User: What surface does this nanobody cover on its target, the alpha-1,2-fucosyltransferase of Chryseobacterium manosquense?

Target sequence: MTQNKTVINIRRGDFYKENSCTPSSFDQVSYIKKVKNIYPELFYYPIEIVSDDIDWCINNFQFLDSVCFREKSSPVEDFIAICTAKNLIISNSTFSYWGGYVCKYLSKENIIIAPNFGSTLYHNHIAVQLHPEWSIVDVINK

Starting nanobody: QVQLQESGGGLVQAGGSLRLSCAASGNIDSINRMGWYRQAPGKEREFVAAIFRKGRTSYADSVKGRFTISRDNAKNTVYLQMNSLKPEDTAVYYCASNSIDYWGQGTQVTVSS

Here is the predicted structure of the unmutated complex.
């Protein structure tokens, strides 16, 4: 059953921790700001943030209004929240891609926003396996 | 690249109607969403309405029930039907595809009292 909210999935992993020097990541705050600028209608819903690093999200997403940070949640509970979102803004992880695919299957009217940045370097950071009905936001070029 | 051309603006009395058009050309297969925005003098640009490829629509609260966005896939054109117009709807109206980095010249809508 689709829930009437916007879910933002932020996957940090080791590539986004402050002591990481990897160039294979993108600025997730700028990504969300860009999504809000392009698709402001998705931010008229209650917003729920699902992340493996909720503390980072609390500190970095204060510019969002009416945000619920999903704390003390298992990976299964996080996946269900992602799959049942009316509006879903995903990261570039495999977990996020499967969530987006299931979300779109549950209702063709569900909106999925995905970044065009891929974690696989040999594809020149081009995201692969993006669903053709997802809306793609360019996080590589300004 | 997608090229967008707005048309259909004009002067109308309060309570009247206008229909705006946004014709798309170029790489139109990449368009998953079309949106309308407006900017009044001295104000920031604001969202008005959007339509996604599968038909889902969204509206700003200030225009709900008065404006209707629709799409003609054969003409690659999105329409904004504006009914019950108010003086506060006076603005330059812009359409945009997946990004708001490009604006055409827009189309002026002026609603007189």
């Amino acid at each position: 059953m689709t829930q009437n909210k916007t879910v933002i999935n932020i996957r940090r992993g080791d590539f986004y921790k402050e002591n990481s020097c990897t160039p294979s990541s993108f600025d997730q705050v700028s990504y969300i700001k860009k999504v809000k600028n392009i698709y402001p209608e998705l931010f008229y819903y209650p917003i729920e943030i699902v992340s493996d690093d909720i503390d980072w999200c609390i500190n970095n997403f204060q510019f969002l209004d009416s945000v619920c940070f999903r704390e003390k949640s298992s990976p299964v509970e996080d996946f269900i929240a992602i799959c049942t979102a009316k509006n879903l803004i995903i990261s570039n992880s495999t977990f996020s891609y499967w969530g987006g695919y299931v979300c779109k299957y549950l209702s063709k009217e569900n909106i999925i926003i995905a970044p065009n940045f891929g974690s696989t370097l040999y594809h020149n950071h081009i995201a692969v396996q993006l669903h053709p009905e997802w809306s793609i936001v360019d996080v590589i070029n300004k | 690249q997608v090229q967008l051309q707005e048309s259909g603006g004009g002067l109308v009395q309060a309570g009247g109607s206008l229909r705006l058009s946004c014709a798309a050309s170029g790489n139109i297969d990449s368009i998953n969403r079309m949106g309308w925005y407006r900017q009044a003098p001295g104000k920031e640009r604001e969202f008005v309405a959007a339509i996604f490829r599968k038909g889902r629509t969204s509206y700003a609260d200030s225009v709900k029930g008065r404006f209707t966005i629709s799409r003609d896939n054969a003409k690659n054109t999105v329409y904004l039907q504006m009914n019950s117009l108010k003086p506060e709807d006076t603005a330059v109206y812009y359409c945009a595809s997946n990004s708001i980095d490009y604006w055409g010249q827009g189309t002026q809508v002026t609603v007189s009292s």

Reply: It covers a largely helical stretch of the target from I38 to Y45, plus neighbouring loops and strands around K86, I111 and W134. Numbering runs sequentially along each chain, without an antibody scheme. All structures and changes in binding described here are computed, and none has been checked by experiment.

User: What does I to N at position 100 do?

Reply: It scores above the starting design. In CDR3, isoleucine grazes target N37, whereas asparagine grazes target I38. Next door, binder S99 gains packing against target I38 and a hydrogen bond to Y39, while binder N32 moves its hydrogen bond from the backbone of target W134 to that of P132. The benefit may therefore be indirect, through how the loop sits. This becomes the parent sequence, on which further mutations are made.

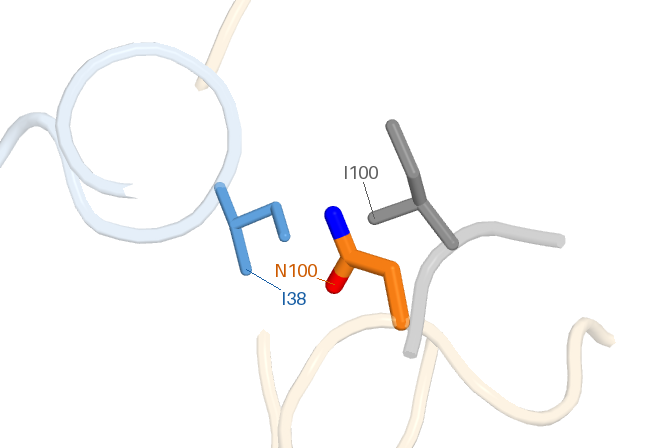
I to N at position 100 beside target I38, with the old binder laid onto the new pose, the old side chain gray, the new one orange and the target blue. Each close-up shows one of several predicted models, with close polar atoms joined by dashes; the discussion ignores those that don't recur across predictions.

User: What about R to Y at position 56?

Reply: That scores far below the parent sequence. This CDR2 arginine hydrogen bonds to target Y45 and N87 and to the backbones of K86 and E109. It also rests against target I111 and K86, despite the lysine's like charge. The tyrosine variant cannot be placed reliably, plausibly because a rigid ring with a hydroxyl cannot reproduce arginine's fan of hydrogen bond donors.

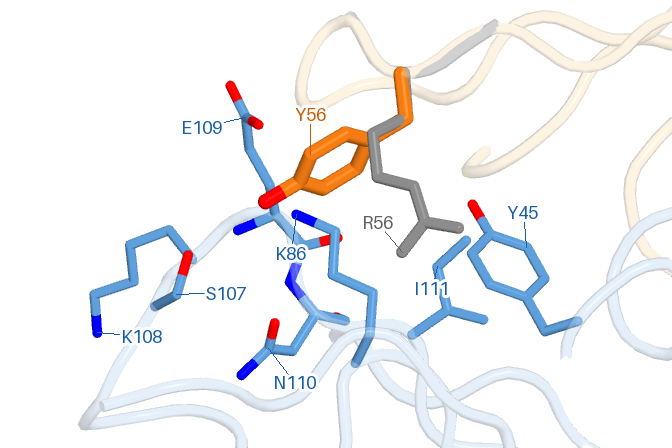
R to Y at position 56, overlaid on the parent pose near target Y45, K86, E109 and I111.

User: And R to K at position 33?

Reply: By the model, the variant is far less likely to bind. In CDR1, R33 forms a salt bridge with target E41, lies against Y39 and hydrogen bonds to the I38 backbone. Lysine keeps the charge but yields no dependable pose, suggesting that arginine's reach and flat guanidinium group matter too.

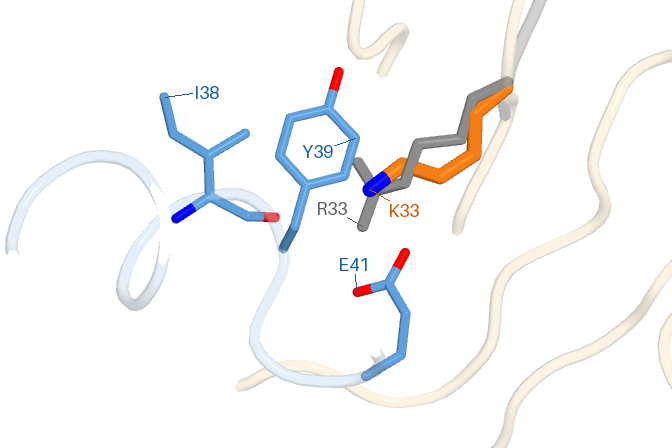
R to K at position 33, overlaid on the parent pose with target I38, Y39 and E41.

User: How does a round fare with A to N at position 50, R to Q at position 56, N to M at position 98 and S to I at position 99?

Reply: It scores far below the parent sequence, and its placement is uncertain. In the parent, binder A50 and N98 only brush target E41 and Y39, respectively. Binder R56 holds its polar network, and binder S99 hydrogen bonds to target Y39 and the I136 backbone. Disturbing those bonds could explain the drop, but no mutation is isolated.

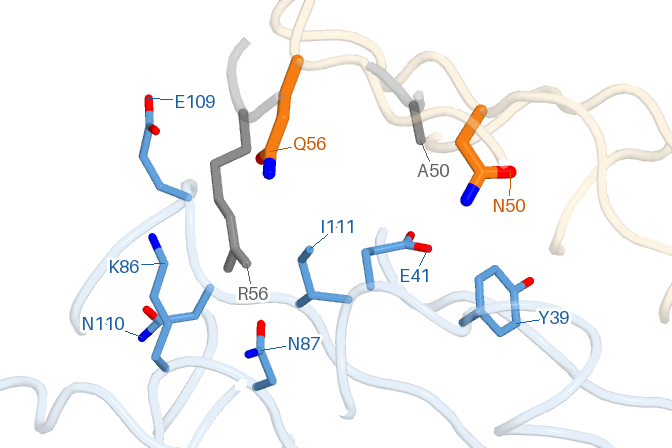
R to Q at position 56 and A to N at position 50, with target Y39, E41, K86, N87 and E109.

User: What happens with R to V at position 33?

Reply: Predicted binding becomes much less likely. Valine is short and uncharged, so it cannot supply arginine's salt bridge to target E41 or its hydrogen bond to the I38 backbone. No trustworthy pose emerges to show what it does instead.

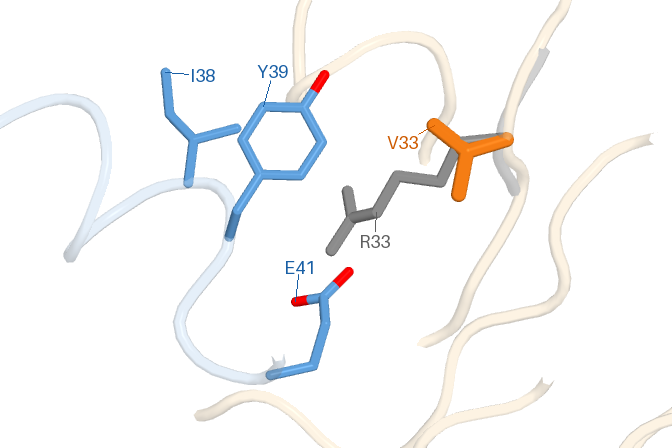
R to V at position 33, superimposed on the parent pose beside target I38, Y39 and E41.

User: Take A to K at position 50, S to I at position 58, S to G at position 99 and N to T at position 100 together. What follows?

Reply: The combination scores far below the parent sequence, without a settled pose. Binder A50 and S58 sit by target E41 in the parent, and binder S99 and N100 by target I38. Glycine removes the hydroxyl at 99, and the larger residues at 50 and 58 might crowd target E41, but these effects cannot be separated.

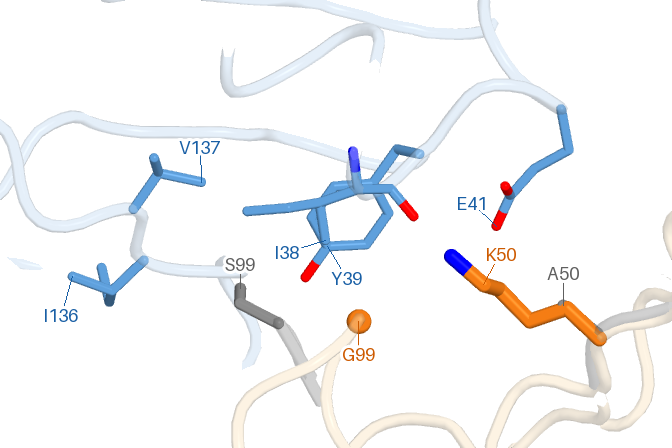
S to G at position 99 and A to K at position 50, overlaid on the parent pose with target I38, Y39, E41 and I136.

User: What of I to T at position 28, R to K at position 33, R to Y at position 56 and N to I at position 100?

Reply: This variant is far less likely to bind, by the model, and its contacts are unresolved. Binder I28 has no persistent target contact in the parent. The mutations at 33 and 56 each do badly alone, and the one at 100 undoes the earlier gain, so the round says little about threonine at 28.

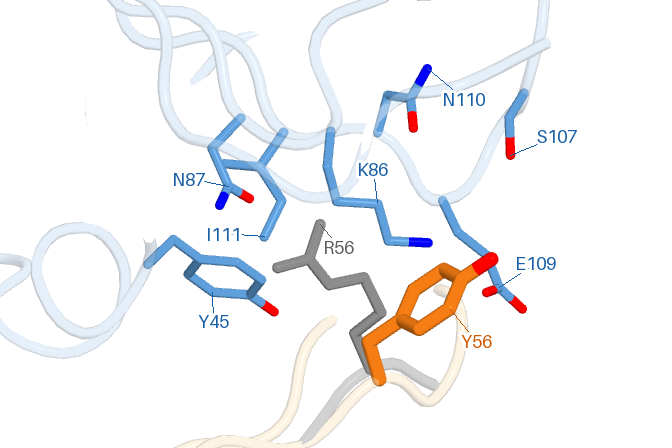
R to Y at position 56, superimposed on the parent pose among target Y45, K86, N87, E109 and I111.

User: How about R to L at position 33?

Reply: Leucine scores far below the parent sequence and gives no reliable placement. It could in principle lean on target Y39, but offers nothing polar to E41 or the I38 backbone. Taken with lysine and valine, it suggests that neither charge nor hydrophobic bulk alone replaces this arginine.

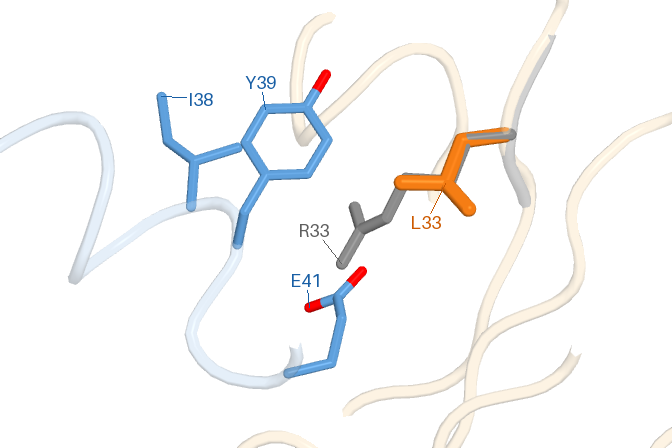
R to L at position 33, laid onto the parent pose with target I38, Y39 and E41.

User: And N to M at position 100?

Reply: It scores below the parent sequence. Methionine packs against target N37 and I38, where asparagine only skims I38, and binder N32 regains its bond to the target W134 backbone. However, binder S99 loses its packing and hydrogen bond with target Y39, along with its bond to the I136 backbone. Closer contact at one position seems to cost its neighbour more.

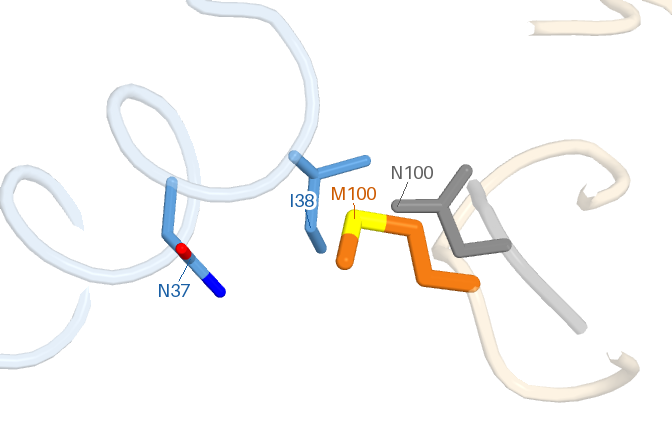
N to M at position 100 beside target N37 and I38.

User: What does S to Y at position 99 give?

Reply: The model makes it much less likely to bind. This CDR3 serine nestles against target I38 and Y39 while bonding to Y39 and the I136 backbone. Tyrosine also has a hydroxyl, but on a ring that is probably too large for the space. With no credible pose, that remains an inference.

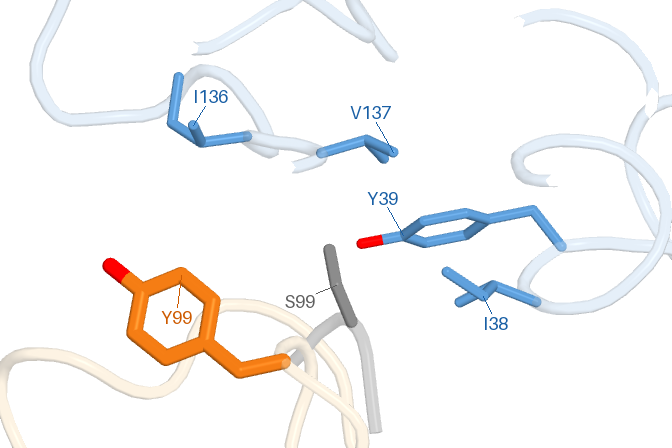
S to Y at position 99, overlaid on the parent pose with target I38, Y39, I136 and V137.

User: And F to W at position 52?

Reply: Tryptophan scores above the parent sequence. It keeps this CDR2 position's packing against target Y39 and I111, extends to S135 and adds a hydrogen bond to E41. The indole offers a broader face and an NH donor that phenylalanine lacks, which apparently outweighs binder N32 losing its bond to the target P132 backbone. W52 joins N100 in the parent sequence.

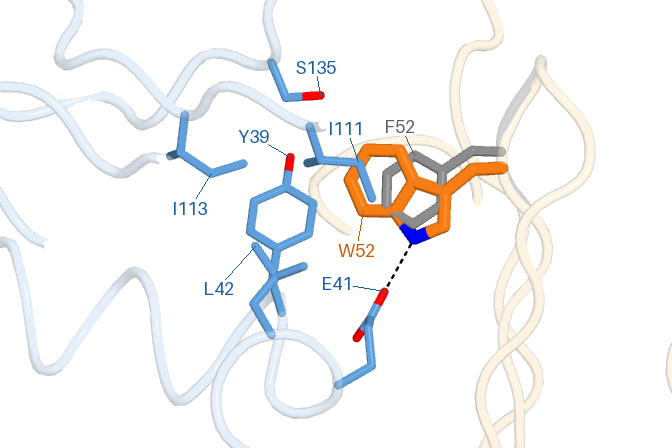
F to W at position 52 among target Y39, E41, I111 and S135.

User: What comes of R to M at position 33, R to W at position 56, N to G at position 98 and N to W at position 100?

Reply: Together they score far below the parent sequence, with no well-defined complex. The binder's N98 and N100 touch the target only lightly in the parent, whereas its arginines make polar contacts around target E41 and N87. Losing the arginines is a likely cause, though the round cannot apportion blame.

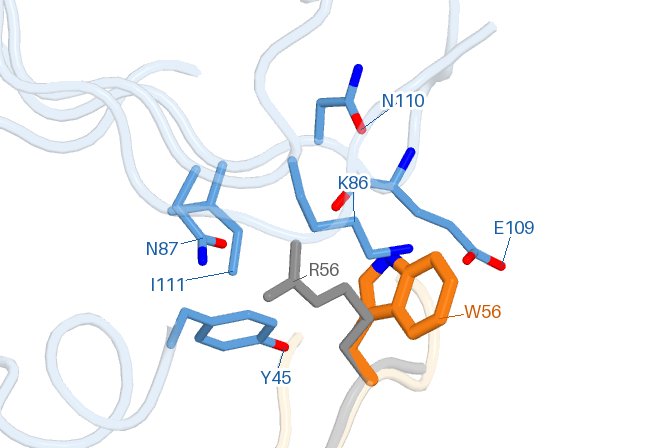
R to W at position 56, laid onto the parent pose near target Y45, K86, N87, E109 and I111.

User: How does N to D at position 32 fare?

Reply: It is less likely to bind, by the model. The CDR1 asparagine lightly contacts target P132 through S135. Aspartate gains a hydrogen bond to target S135, but binder W52 loses its packing there. A negative charge near target E133 may also be unfavorable.

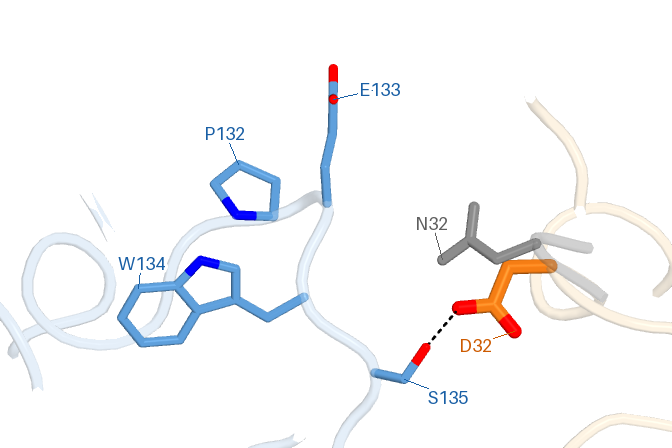
N to D at position 32 beside target P132, E133, W134 and S135.

User: Suppose a round combines R to K at position 33, W to F at position 52, R to Y at position 56 and N to I at position 100?

Reply: The result scores far below the parent sequence and cannot be positioned with confidence. It gives up the indole that bonds to target E41, reverses the gain at 100 and repeats arginine replacements that do badly alone. The drop fits those single comparisons.

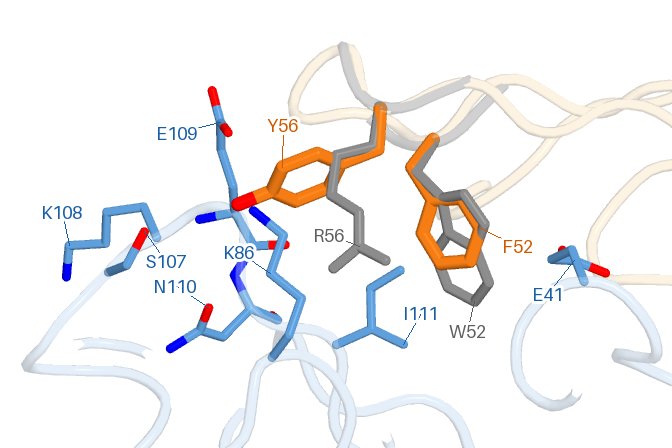
R to Y at position 56 and W to F at position 52, overlaid on the parent pose with target E41, K86, E109 and I111.

User: What about M to I at position 34, K to S at position 54, S to A at position 58 and D to T at position 101?

Reply: This set scores above the parent sequence and is carried forward whole. Binder positions 34 and 101 have no lasting target contact before or after. At 54, serine keeps lysine's packing against target E109 but drops that with K108, perhaps easing repulsion. Alanine at 58 rests on target E41 as serine does. Binder N32 gains hydrogen bonds to the target P132 and W134 backbones and packing against E133. No single mutation can take the credit.

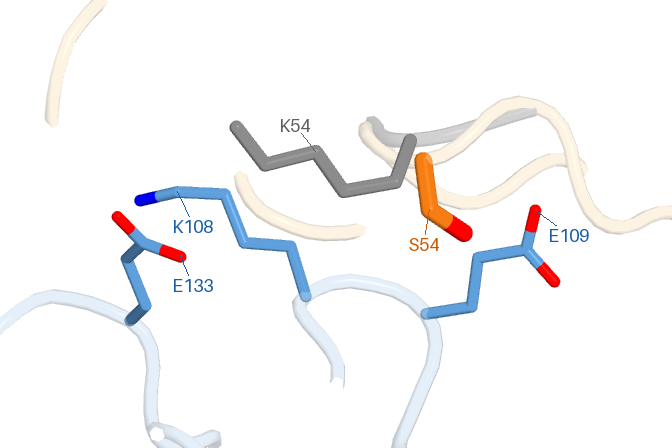
K to S at position 54 with target K108, E109 and E133.

User: And N to G at position 100?

Reply: Glycine scores far below the parent sequence. Asparagine now sits against target I38, which glycine hardly reaches. The backbone of binder N98 gains a hydrogen bond to target Y39, but binder S99 loses one to it. That S99 bond is also missing with isoleucine or methionine at 100, so asparagine may help hold the serine in place.

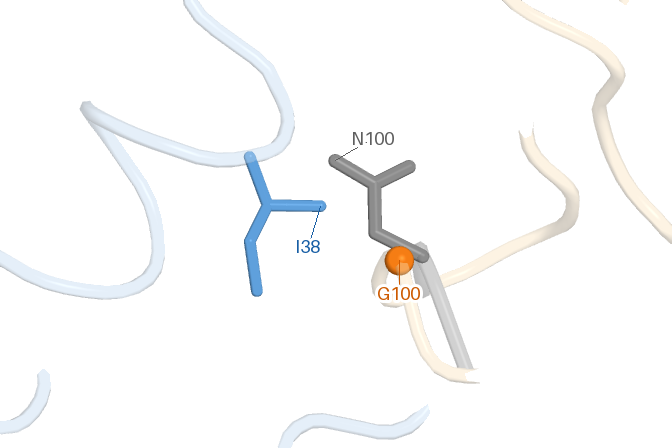
N to G at position 100 beside target I38.

User: Which design is best overall?

Reply: The one carrying I34, W52, S54, A58, N100 and T101. It scores far above the starting design, and its interface is predicted with confidence.

Final nanobody: QVQLQESGGGLVQAGGSLRLSCAASGNIDSINRIGWYRQAPGKEREFVAAIWRSGRTAYADSVKGRFTISRDNAKNTVYLQMNSLKPEDTAVYYCASNSNTYWGQGTQVTVSS

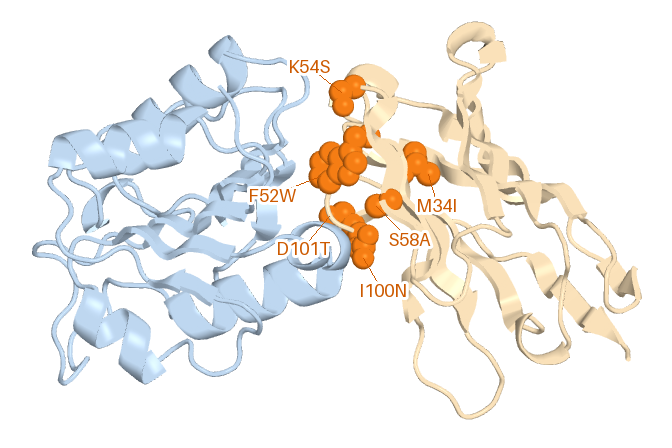
The whole final complex, with the target pale blue, the binder pale orange and side chains that differ from the start as orange spheres.

User: What does this target want from a binder?

Reply: The predictions favor arginine at binder position 33, engaging target I38, Y39 and E41, and at 56, bonding to target Y45, N87 and nearby backbone. They favor tryptophan at 52, combining aromatic packing with a bond to target E41. In CDR3, they favor a small, polar serine at 99 against target Y39, with asparagine beside it at 100.

Around these, neutral binder N32 bonds to the target backbone from P132 to W134, and small residues fit at binder positions 54 and 58, though their benefit is not isolated. Framework Y37 bonds to the target I38 backbone and framework F47 covers target P40, E41 and Y44, but neither is varied.

The predictions disfavor replacing either arginine, even with lysine at 33, as well as aspartate at 32, tyrosine at 99, and glycine, isoleucine or methionine at 100. An added contact is best judged by what happens to its neighbours' contacts too.